# Design review: a nanobody against a *Pyruvatibacter mobilis* protein

The binder covers a largely hydrophobic surface formed by a β-strand and neighbouring helices, with charged residues at its rim. The target is the bacteriophage T5 Orf172 DNA-binding domain-containing protein from *Pyruvatibacter mobilis*. All structures and binding effects described here are computed predictions, not laboratory measurements.

Target sequence: MTSDATGLRPTDNPAAGYVYLVKNPAWPGMVKVGSAADYEQRCRKYQTGDPYRAYEVIGALPFSDRLAAESAVLHELRDHHVSGEWFQVSEGRALHVLQTAPWEVLNELSTPPSD

Starting nanobody: QVQLVESGGGLVQAGGSLRLSCAASGRTSSVYTMGWFRQAPGKEREIVGAIQLIDGRTYYADSVRGRVTISRDYAQNTVYLQMNSLKPEDTAVYYCAAVFLILFRLSSIEGQADYWGQGTQVTVSS

Predicted complex (target, then binder):
Amino acid sequence: MTSDATGLRPTDNPAAGYVYLVKNPAWPGMVKVGSAADYEQRCRKYQTGDPYRAYEVIGALPFSDRLAAESAVLHELRDHHVSGEWFQVSEGRALHVLQTAPWEVLNELSTPPSD
Amino acid sequence: QVQLVESGGGLVQAGGSLRLSCAASGRTSSVYTMGWFRQAPGKEREIVGAIQLIDGRTYYADSVRGRVTISRDYAQNTVYLQMNSLKPEDTAVYYCAAVFLILFRLSSIEGQADYWGQGTQVTVSS
């Protein structure tokens, strides 16, 4: 196991990672929520199930507890839920929720939400 | 709580070059994306390009592709817009903007910008 050379230790905290949002043009108006240590690697795995390889990450944020942050986002969007981690919601609305919902639960972001 | 100050604007002949700077201060650790925008008289503000501060990835609008480069200096919390082969239609006030999200598309960046600089004037004479 190796540490970050800067003294920052994301690998020392197994809960750390990103919450991210993806879309696929096949399902307009729909956003998928996910969490991972490496959201680009996770998005590449989504592509293996899509013959058009059209998933895109539209936004992400790092958190010290990615699962708690993801749960906050899922909860805030629950009235828009379709199936799995997919929500019928605009990109702008989903991005706003990503920026705001985990902050109230985790107090992780340094800047309060803007409106 | 983030302050952004642009500099480097001025009058330049067509075909010339300018480098704009955007110095960030305050709570800069929450800024994940920086955008450059411009607004010409009588026109809507438009994005020029952006940089993701985590990995240095850059994005450019089609109207400036091949003529501009965005770069950064971590030590000085500064982002640059190098503009070459300037045209009179590049005349505008140029703004930088800070975004508290990691974003991947220029269209998302304008709608998500939280803090803006006051702008710097670029005038390109024919």
């Amino acid at each position: 196991m190796t540490s970050d050379a800067t003294g920052l230790r994301p690998t020392d905290n197994p809960a750390a990672g990103y919450v991210y949002l993806v879309k696929n043009p096949a399902w307009p108006g729909m956003v998928k929520v996910g969490s991972a240590a490496d959201y680009e690697q996770r998005c590449r795995k989504y592509q293996t199930g899509d013959p058009y390889r059209a998933y895109e990450v539209i936004g992400a944020l790092p958190f010290s507890d990615r699962l708690a942050a993801e749960s906050a986002v899922l909860h805030e969007l629950r009235d828009h839920h379709v199936s799995g981690e997919w929500f019928q919601v605009s990109e702008g609305r989903a991005l706003h929720v990503l920026q705001t919902a985990p902050w109230e639960v985790l107090n992780e972001l340094s800047t309060p939400p803007s409106d | 709580q983030v302050q952004l100050v642009e500099s480097g604007g001025g009058l330049v002949q067509a075909g010339g070059s300018l480098r704009l700077s955007c110095a960030a201060s305050g709570r800069t650790s929450s800024v994940y994306t920086m955008g450059w925008f411009r607004q010409a008289p009588g026109k809507e503000r438009e994005i020029v390009g952006a940089i993701q501060l985590i990995d240095g990835r850059t994005y450019y609008a089609d109207s400036v592709r091949g003529r501009v480069t965005i770069s950064r200096d971590y030590a000085q919390n500064t982002v640059y817009l190098q503009m070459n082969s300037l045209k009179p239609e590049d005349t505008a006030v140029y703004y930088c903007a800070a975004v508290f999200l990691i974003l991947f598309r220029l269209s998302s960046i304008e709608g998500q910008a939280d803090y803006w600089g006051q702008g710097t004037q670029v005038t390109v004479s024919s």

Numbering is sequential along each chain, with no antibody scheme. The starting design, our first reference, makes most of its contacts through CDR3. Binder Ile102 and Phe104 lie along the target strand around Ile58 and Ala60, while binder Leu101 sits between that strand's Leu61 and the helix bearing Leu95, Leu98 and Gln99. All mutations are in the binder.

## 1. L103I+F104L+S108F

This CDR3 combination ranks lower than the start. Binder Leu104 gains a backbone hydrogen bond to target Ile58 but retains only Val57 among phenylalanine's packing partners. That loss may outweigh the new contacts of binder Phe108 with target Glu91 and Leu95.

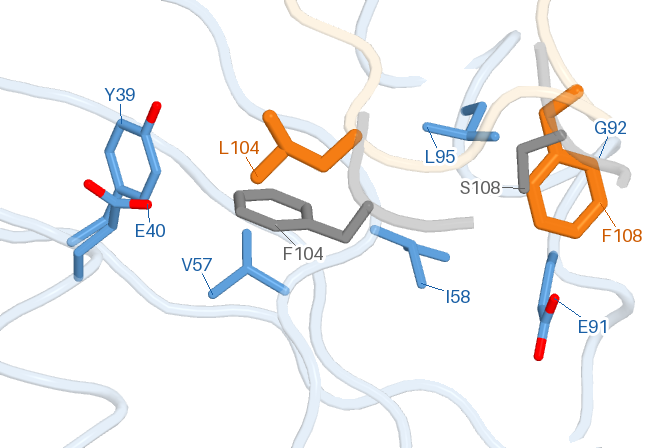
F104L and S108F near target Tyr39, Val57 and Leu95, with old side chains gray, new ones orange and target residues blue. Each close-up shows one of several predicted models, with close polar atoms joined by dashes; the text counts only contacts that most of the models share.

## 2. F100R

F100R is predicted to bind better and becomes the reference. Phenylalanine rests on target Thr111, whereas arginine lies against target Gln99 and adds a backbone hydrogen bond. This hold on the helix plausibly compensates for binder Asp114 losing its bond to the same glutamine.

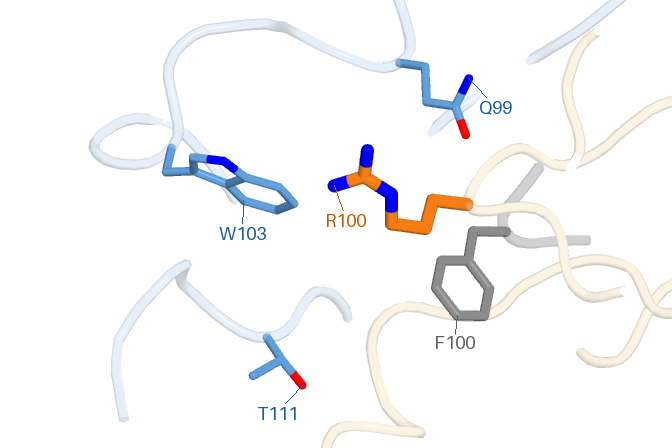
F100R with target Gln99, Trp103 and Thr111.

## 3. I54T+L101W+F104L

The triple mutant ranks far worse. It cannot be placed reliably on the target, so no new contacts explain the result. Altering two well-packed binder residues, Leu101 and Phe104, is a plausible cause.

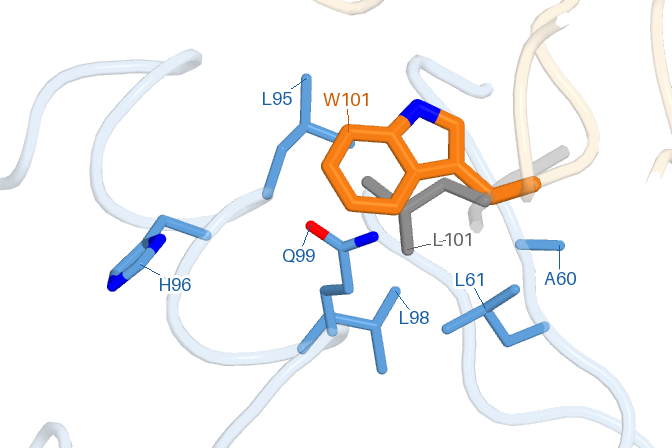
L101W with target Leu61, Leu95, Leu98 and Gln99.

## 4. S107E+Q112L+D114N

With these mutations the modelled interaction gets stronger, and all three carry forward. Binder Leu112 gives up glutamine's side-chain hydrogen bonds but covers target His96 as well as Leu95, suggesting that this helix face suits a nonpolar partner. Binder Asn114 hydrogen-bonds to target Gln99, while binder Glu107 makes no lasting contact.

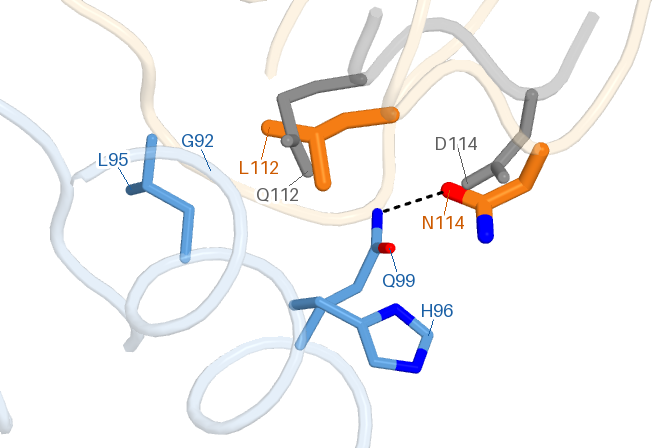
Q112L and D114N beside target Leu95, His96 and Gln99.

## 5. R100V+L101F+S108D

This set is far inferior by the score. Binder Phe101 lacks leucine's contact with target Leu98, the nanobody shifts, and its Phe104 and Leu112 lose contacts too. The ring may fit poorly between strand and helix, though the other mutations could contribute.

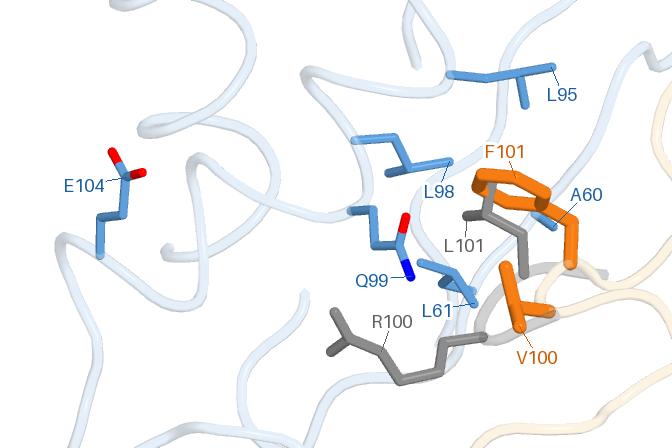
L101F and R100V near target Leu61, Leu98 and Gln99.

## 6. L101V+L103I+F104I

These β-branched replacements are predicted to bind worse. Binder Val101 no longer reaches target Leu95, and binder Ile104 loses target Tyr39 and Gly59. A new backbone hydrogen bond to target Ile58 apparently cannot offset the reduced packing.

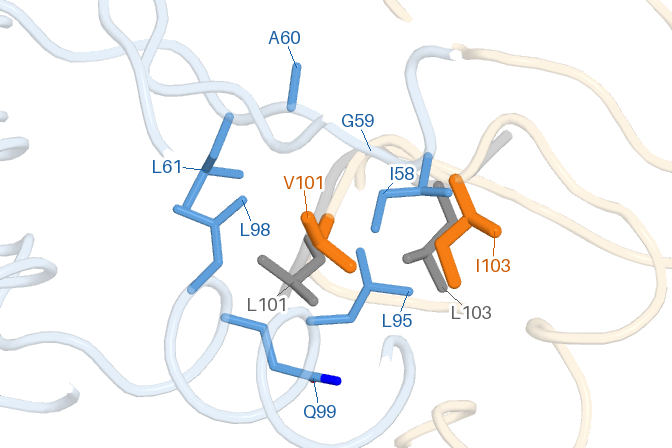
L101V and L103I with target Ile58, Leu61 and Leu95.

## 7. R57K+L101F+R105G

The variant ranks far lower, and its position is uncertain. In the reference, the two arginines form salt bridges with target Glu40 and Glu91. Their replacement cannot be separated from the added bulk at binder position 101.

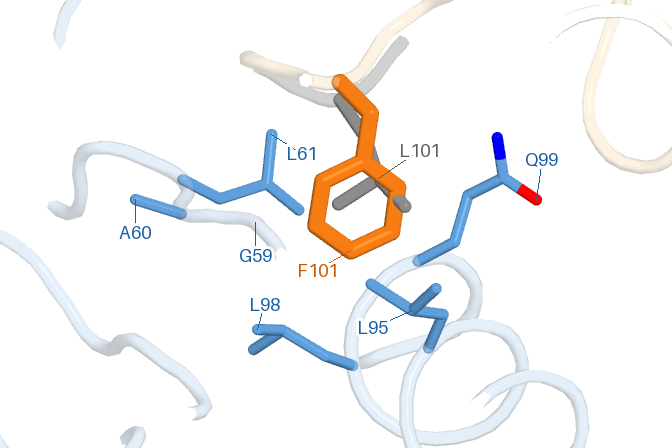
L101F among target Leu61, Leu95 and Leu98.

## 8. R57K+L101W+R105Q

Here the modelled interaction gets much weaker. Binder Trp101 spreads onto target Gly59 and Ala60 and hydrogen-bonds to Gln99, but leaves Leu95. The nanobody moves and both arginine salt bridges disappear, so the indole's extra contacts may come at the expense of overall fit.

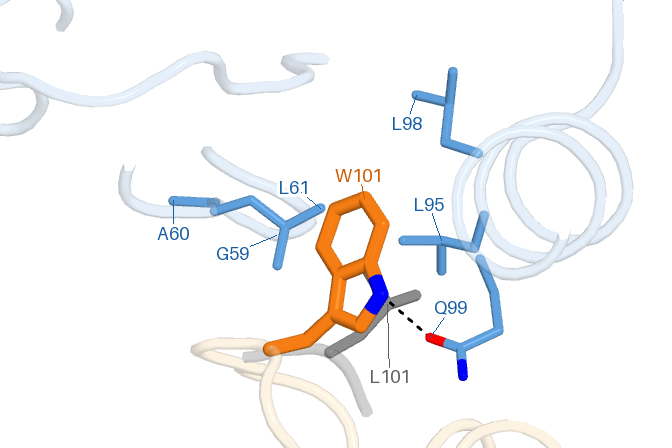
L101W with target Gly59, Ala60, Leu95 and Gln99.

## 9. S29L+L101F+N114V

Predicted binding is far worse for this trio, and no dependable arrangement emerges. Valine cannot reproduce the side-chain hydrogen bond from binder Asn114 to target Gln99. An aromatic residue at binder position 101 is again a suspect, though it is not tested alone.

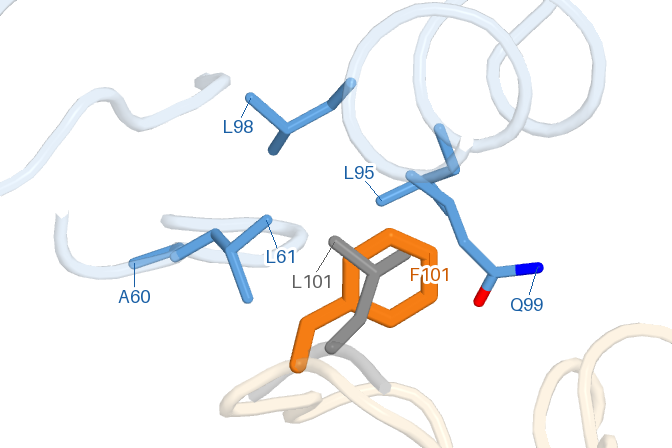
L101F near target Ala60, Leu61 and Gln99.

## 10. I102M+F104Y+N114E

Together these rank far below the reference. Binder Met102 keeps isoleucine's contacts and adds target Tyr39. Binder Tyr104 hydrogen-bonds to that tyrosine but loses target Ile58 and Gly59, while binder Glu114 only grazes target Gln99. Reduced strand packing and the lost bond at 114 may both matter.

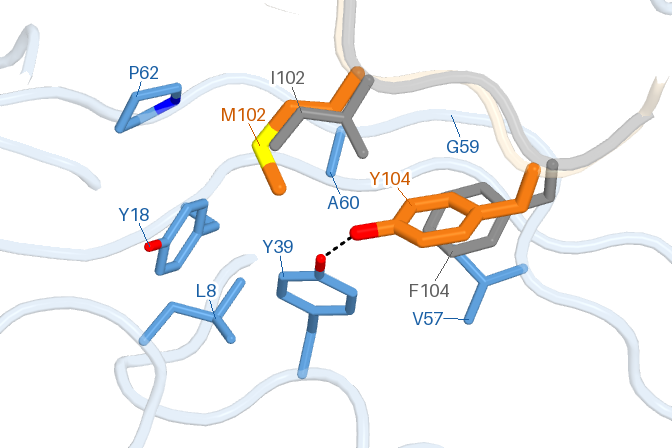
I102M and F104Y with target Tyr18, Tyr39 and Ala60.

## 11. D55G+S108F+G111S

This combination is superior by the score and becomes the reference. Where serine only brushes target Leu95, binder Phe108 covers target Glu91, Gly92 and Leu95. The nanobody shifts, settling its Arg100 against target Leu61 and Gln99, while its Asn114 loses a hydrogen bond. Broader helix coverage is a likely benefit, although binder Gly55 and Ser111, which make no steady contact, could help indirectly.

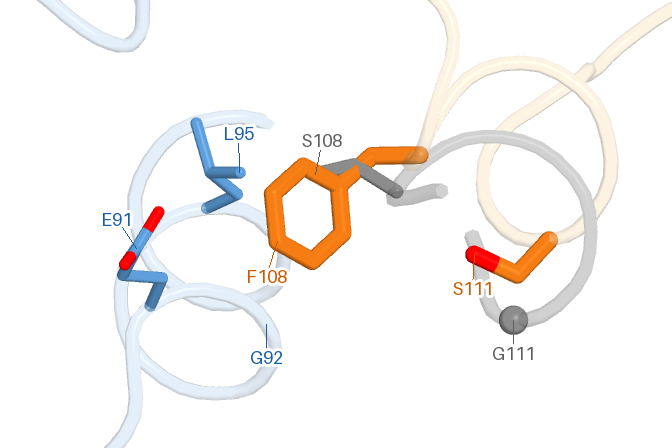
S108F and G111S with target Glu91, Gly92 and Leu95.

## 12. I102S

I102S alone makes the modelled interaction much weaker. Serine preserves the backbone hydrogen bond to target Ala60 but loses the packing against Tyr18 and Ala60. Main-chain pairing therefore seems insufficient without a hydrophobic side chain.

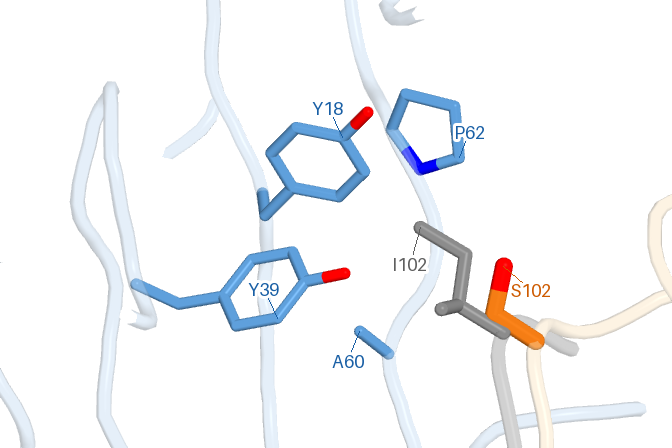
I102S beside target Tyr18 and Ala60.

## 13. L53I+G55N+R105L

The ranking is about level after these mutations. Binder Leu105 trades a salt bridge with target Glu91 for packing on Ile58, and removes a positive charge near target Lys23. These effects may cancel, and the two CDR2 replacements have little or no target contact. The reference stays.

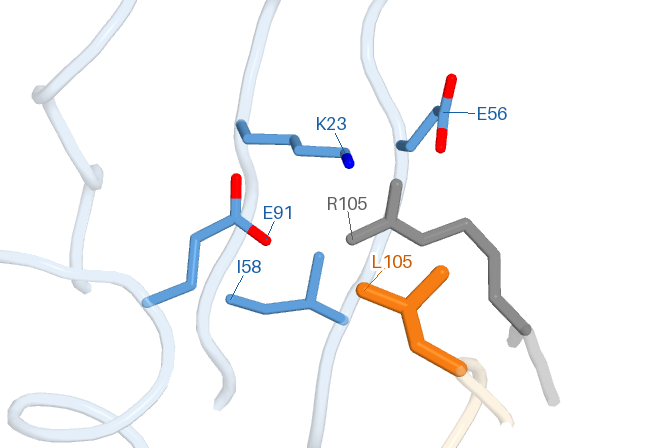
R105L among target Lys23, Glu56, Ile58 and Glu91.

## 14. Y32F+I54L+L101H

This design is predicted to bind far worse. In CDR1, binder Phe32 adds contacts with target Val105 and Asn107. Binder His101 keeps leucine's partners and hydrogen-bonds to the backbone of target Leu95, but binder Phe104 and Leu112 lose some packing. Burying a polar ring among leucines may cost more than the bond returns.

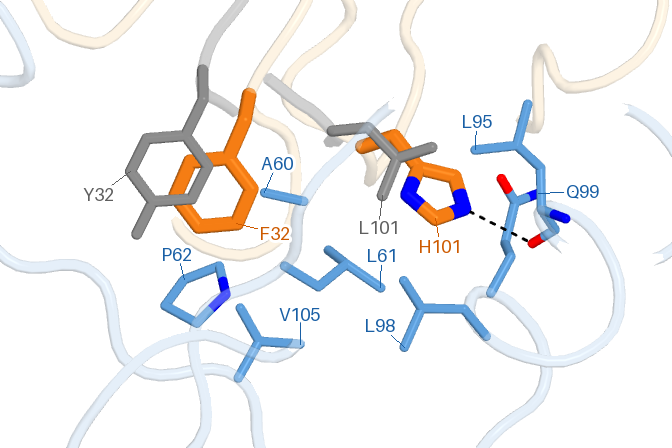
L101H and Y32F with target Leu61, Pro62, Leu95 and Val105.

## 15. R105E

Reversing this charge leaves predicted binding essentially unchanged, and the mutation is not kept. Glutamate pairs with target Lys23 but sits near Glu56 and Glu91. On this mixed patch, either charge apparently meets both attraction and repulsion.

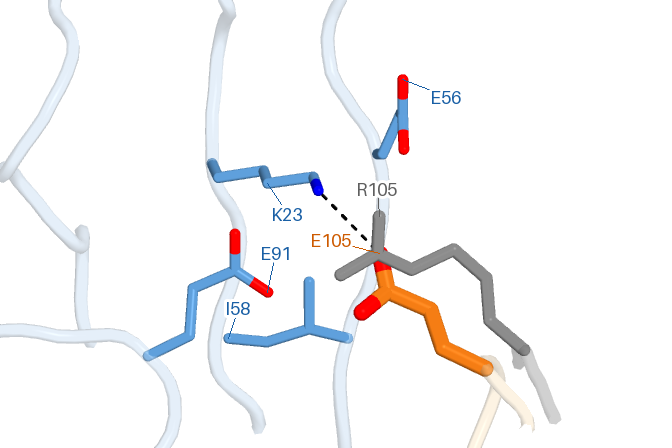
R105E near target Lys23, Glu56 and Glu91.

## 16. I54L+G55K+R105W

The variant ranks about the same as the reference, which is retained. The nanobody shifts, with its Trp105 lying against target Lys23, Glu56 and Ile58 and its Lys55 pairing with target Glu40. These contacts may merely replace the lost salt bridge to target Glu91.

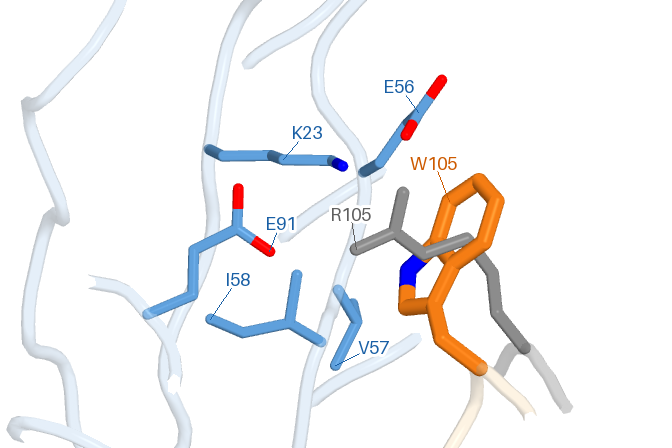
R105W with target Lys23, Glu56 and Ile58.

## 17. F104N

On its own, F104N ranks worse. Asparagine hydrogen-bonds to the backbone of target Val57, but the ring's packing across Tyr39, Val57, Ile58 and Gly59 is gone and the nanobody moves. This site appears to prefer broad nonpolar contact.

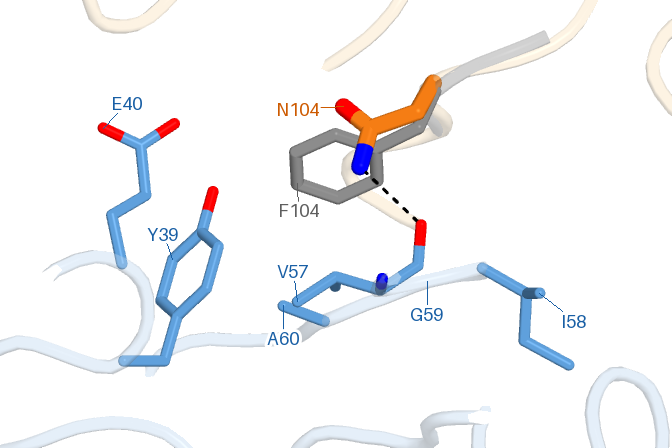
F104N beside target Tyr39, Val57, Ile58 and Gly59.

## 18. F104R+F108N+N114D

By the score, this polar set is far inferior. Binder Arg104 forms a salt bridge with target Glu40, while binder Asn108 and Asp114 hydrogen-bond to target Glu91 and Gln99, respectively. Packing shrinks at binder positions 100, 104, 108 and 112, which probably outweighs those gains.

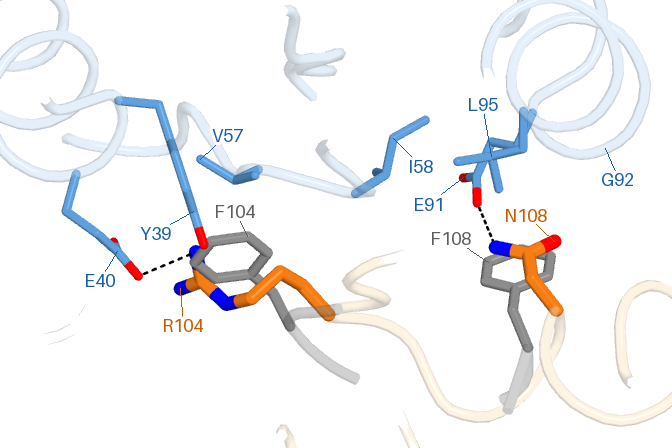
F104R and F108N with target Tyr39, Glu40, Glu91 and Leu95.

## What the predictions favor

The best design comes from round 11 and carries D55G+F100R+S107E+S108F+G111S+Q112L+D114N. It ranks far higher than the start, and its interface is predicted with confidence.

Final nanobody: QVQLVESGGGLVQAGGSLRLSCAASGRTSSVYTMGWFRQAPGKEREIVGAIQLIGGRTYYADSVRGRVTISRDYAQNTVYLQMNSLKPEDTAVYYCAAVRLILFRLEFIESLANYWGQGTQVTVSS

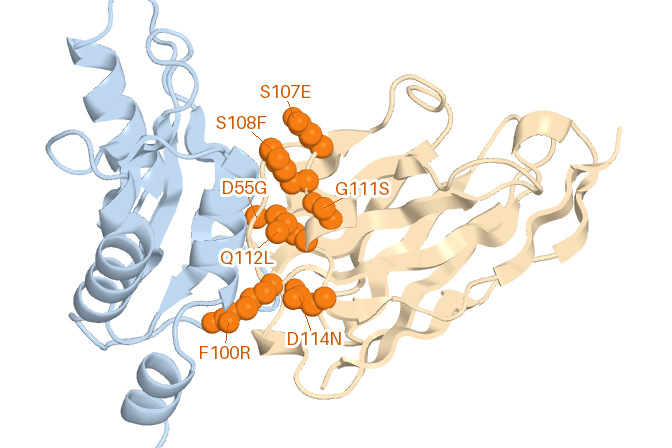
The final complex, with the target pale blue, the binder pale orange and side chains that differ from the start as orange spheres.

The predictions favor a hydrophobic CDR3 core: binder Leu101 between target strand and helix, Ile102 on target Tyr18 and Ala60, and Phe104 across target Tyr39 and the strand. Single mutations support the latter two. The case for Leu101 rests on combinations, although every design replacing it ranks lower.

Around this core, the higher-ranked designs cover more of the target helix, with binder Arg100 at target Gln99 and nonpolar binder Phe108 and Leu112 around target Leu95. Only the gain from F100R is isolated. Binder Tyr32 on target Leu61 and Pro62, and binder Arg57 paired with target Glu40, complete the rim, while binder position 105 tolerates either charge or a hydrophobic side chain.

The predictions argue against rings at binder position 101, a small polar residue at 102, and giving up the phenylalanine packing at 104 for a hydrogen bond or salt bridge.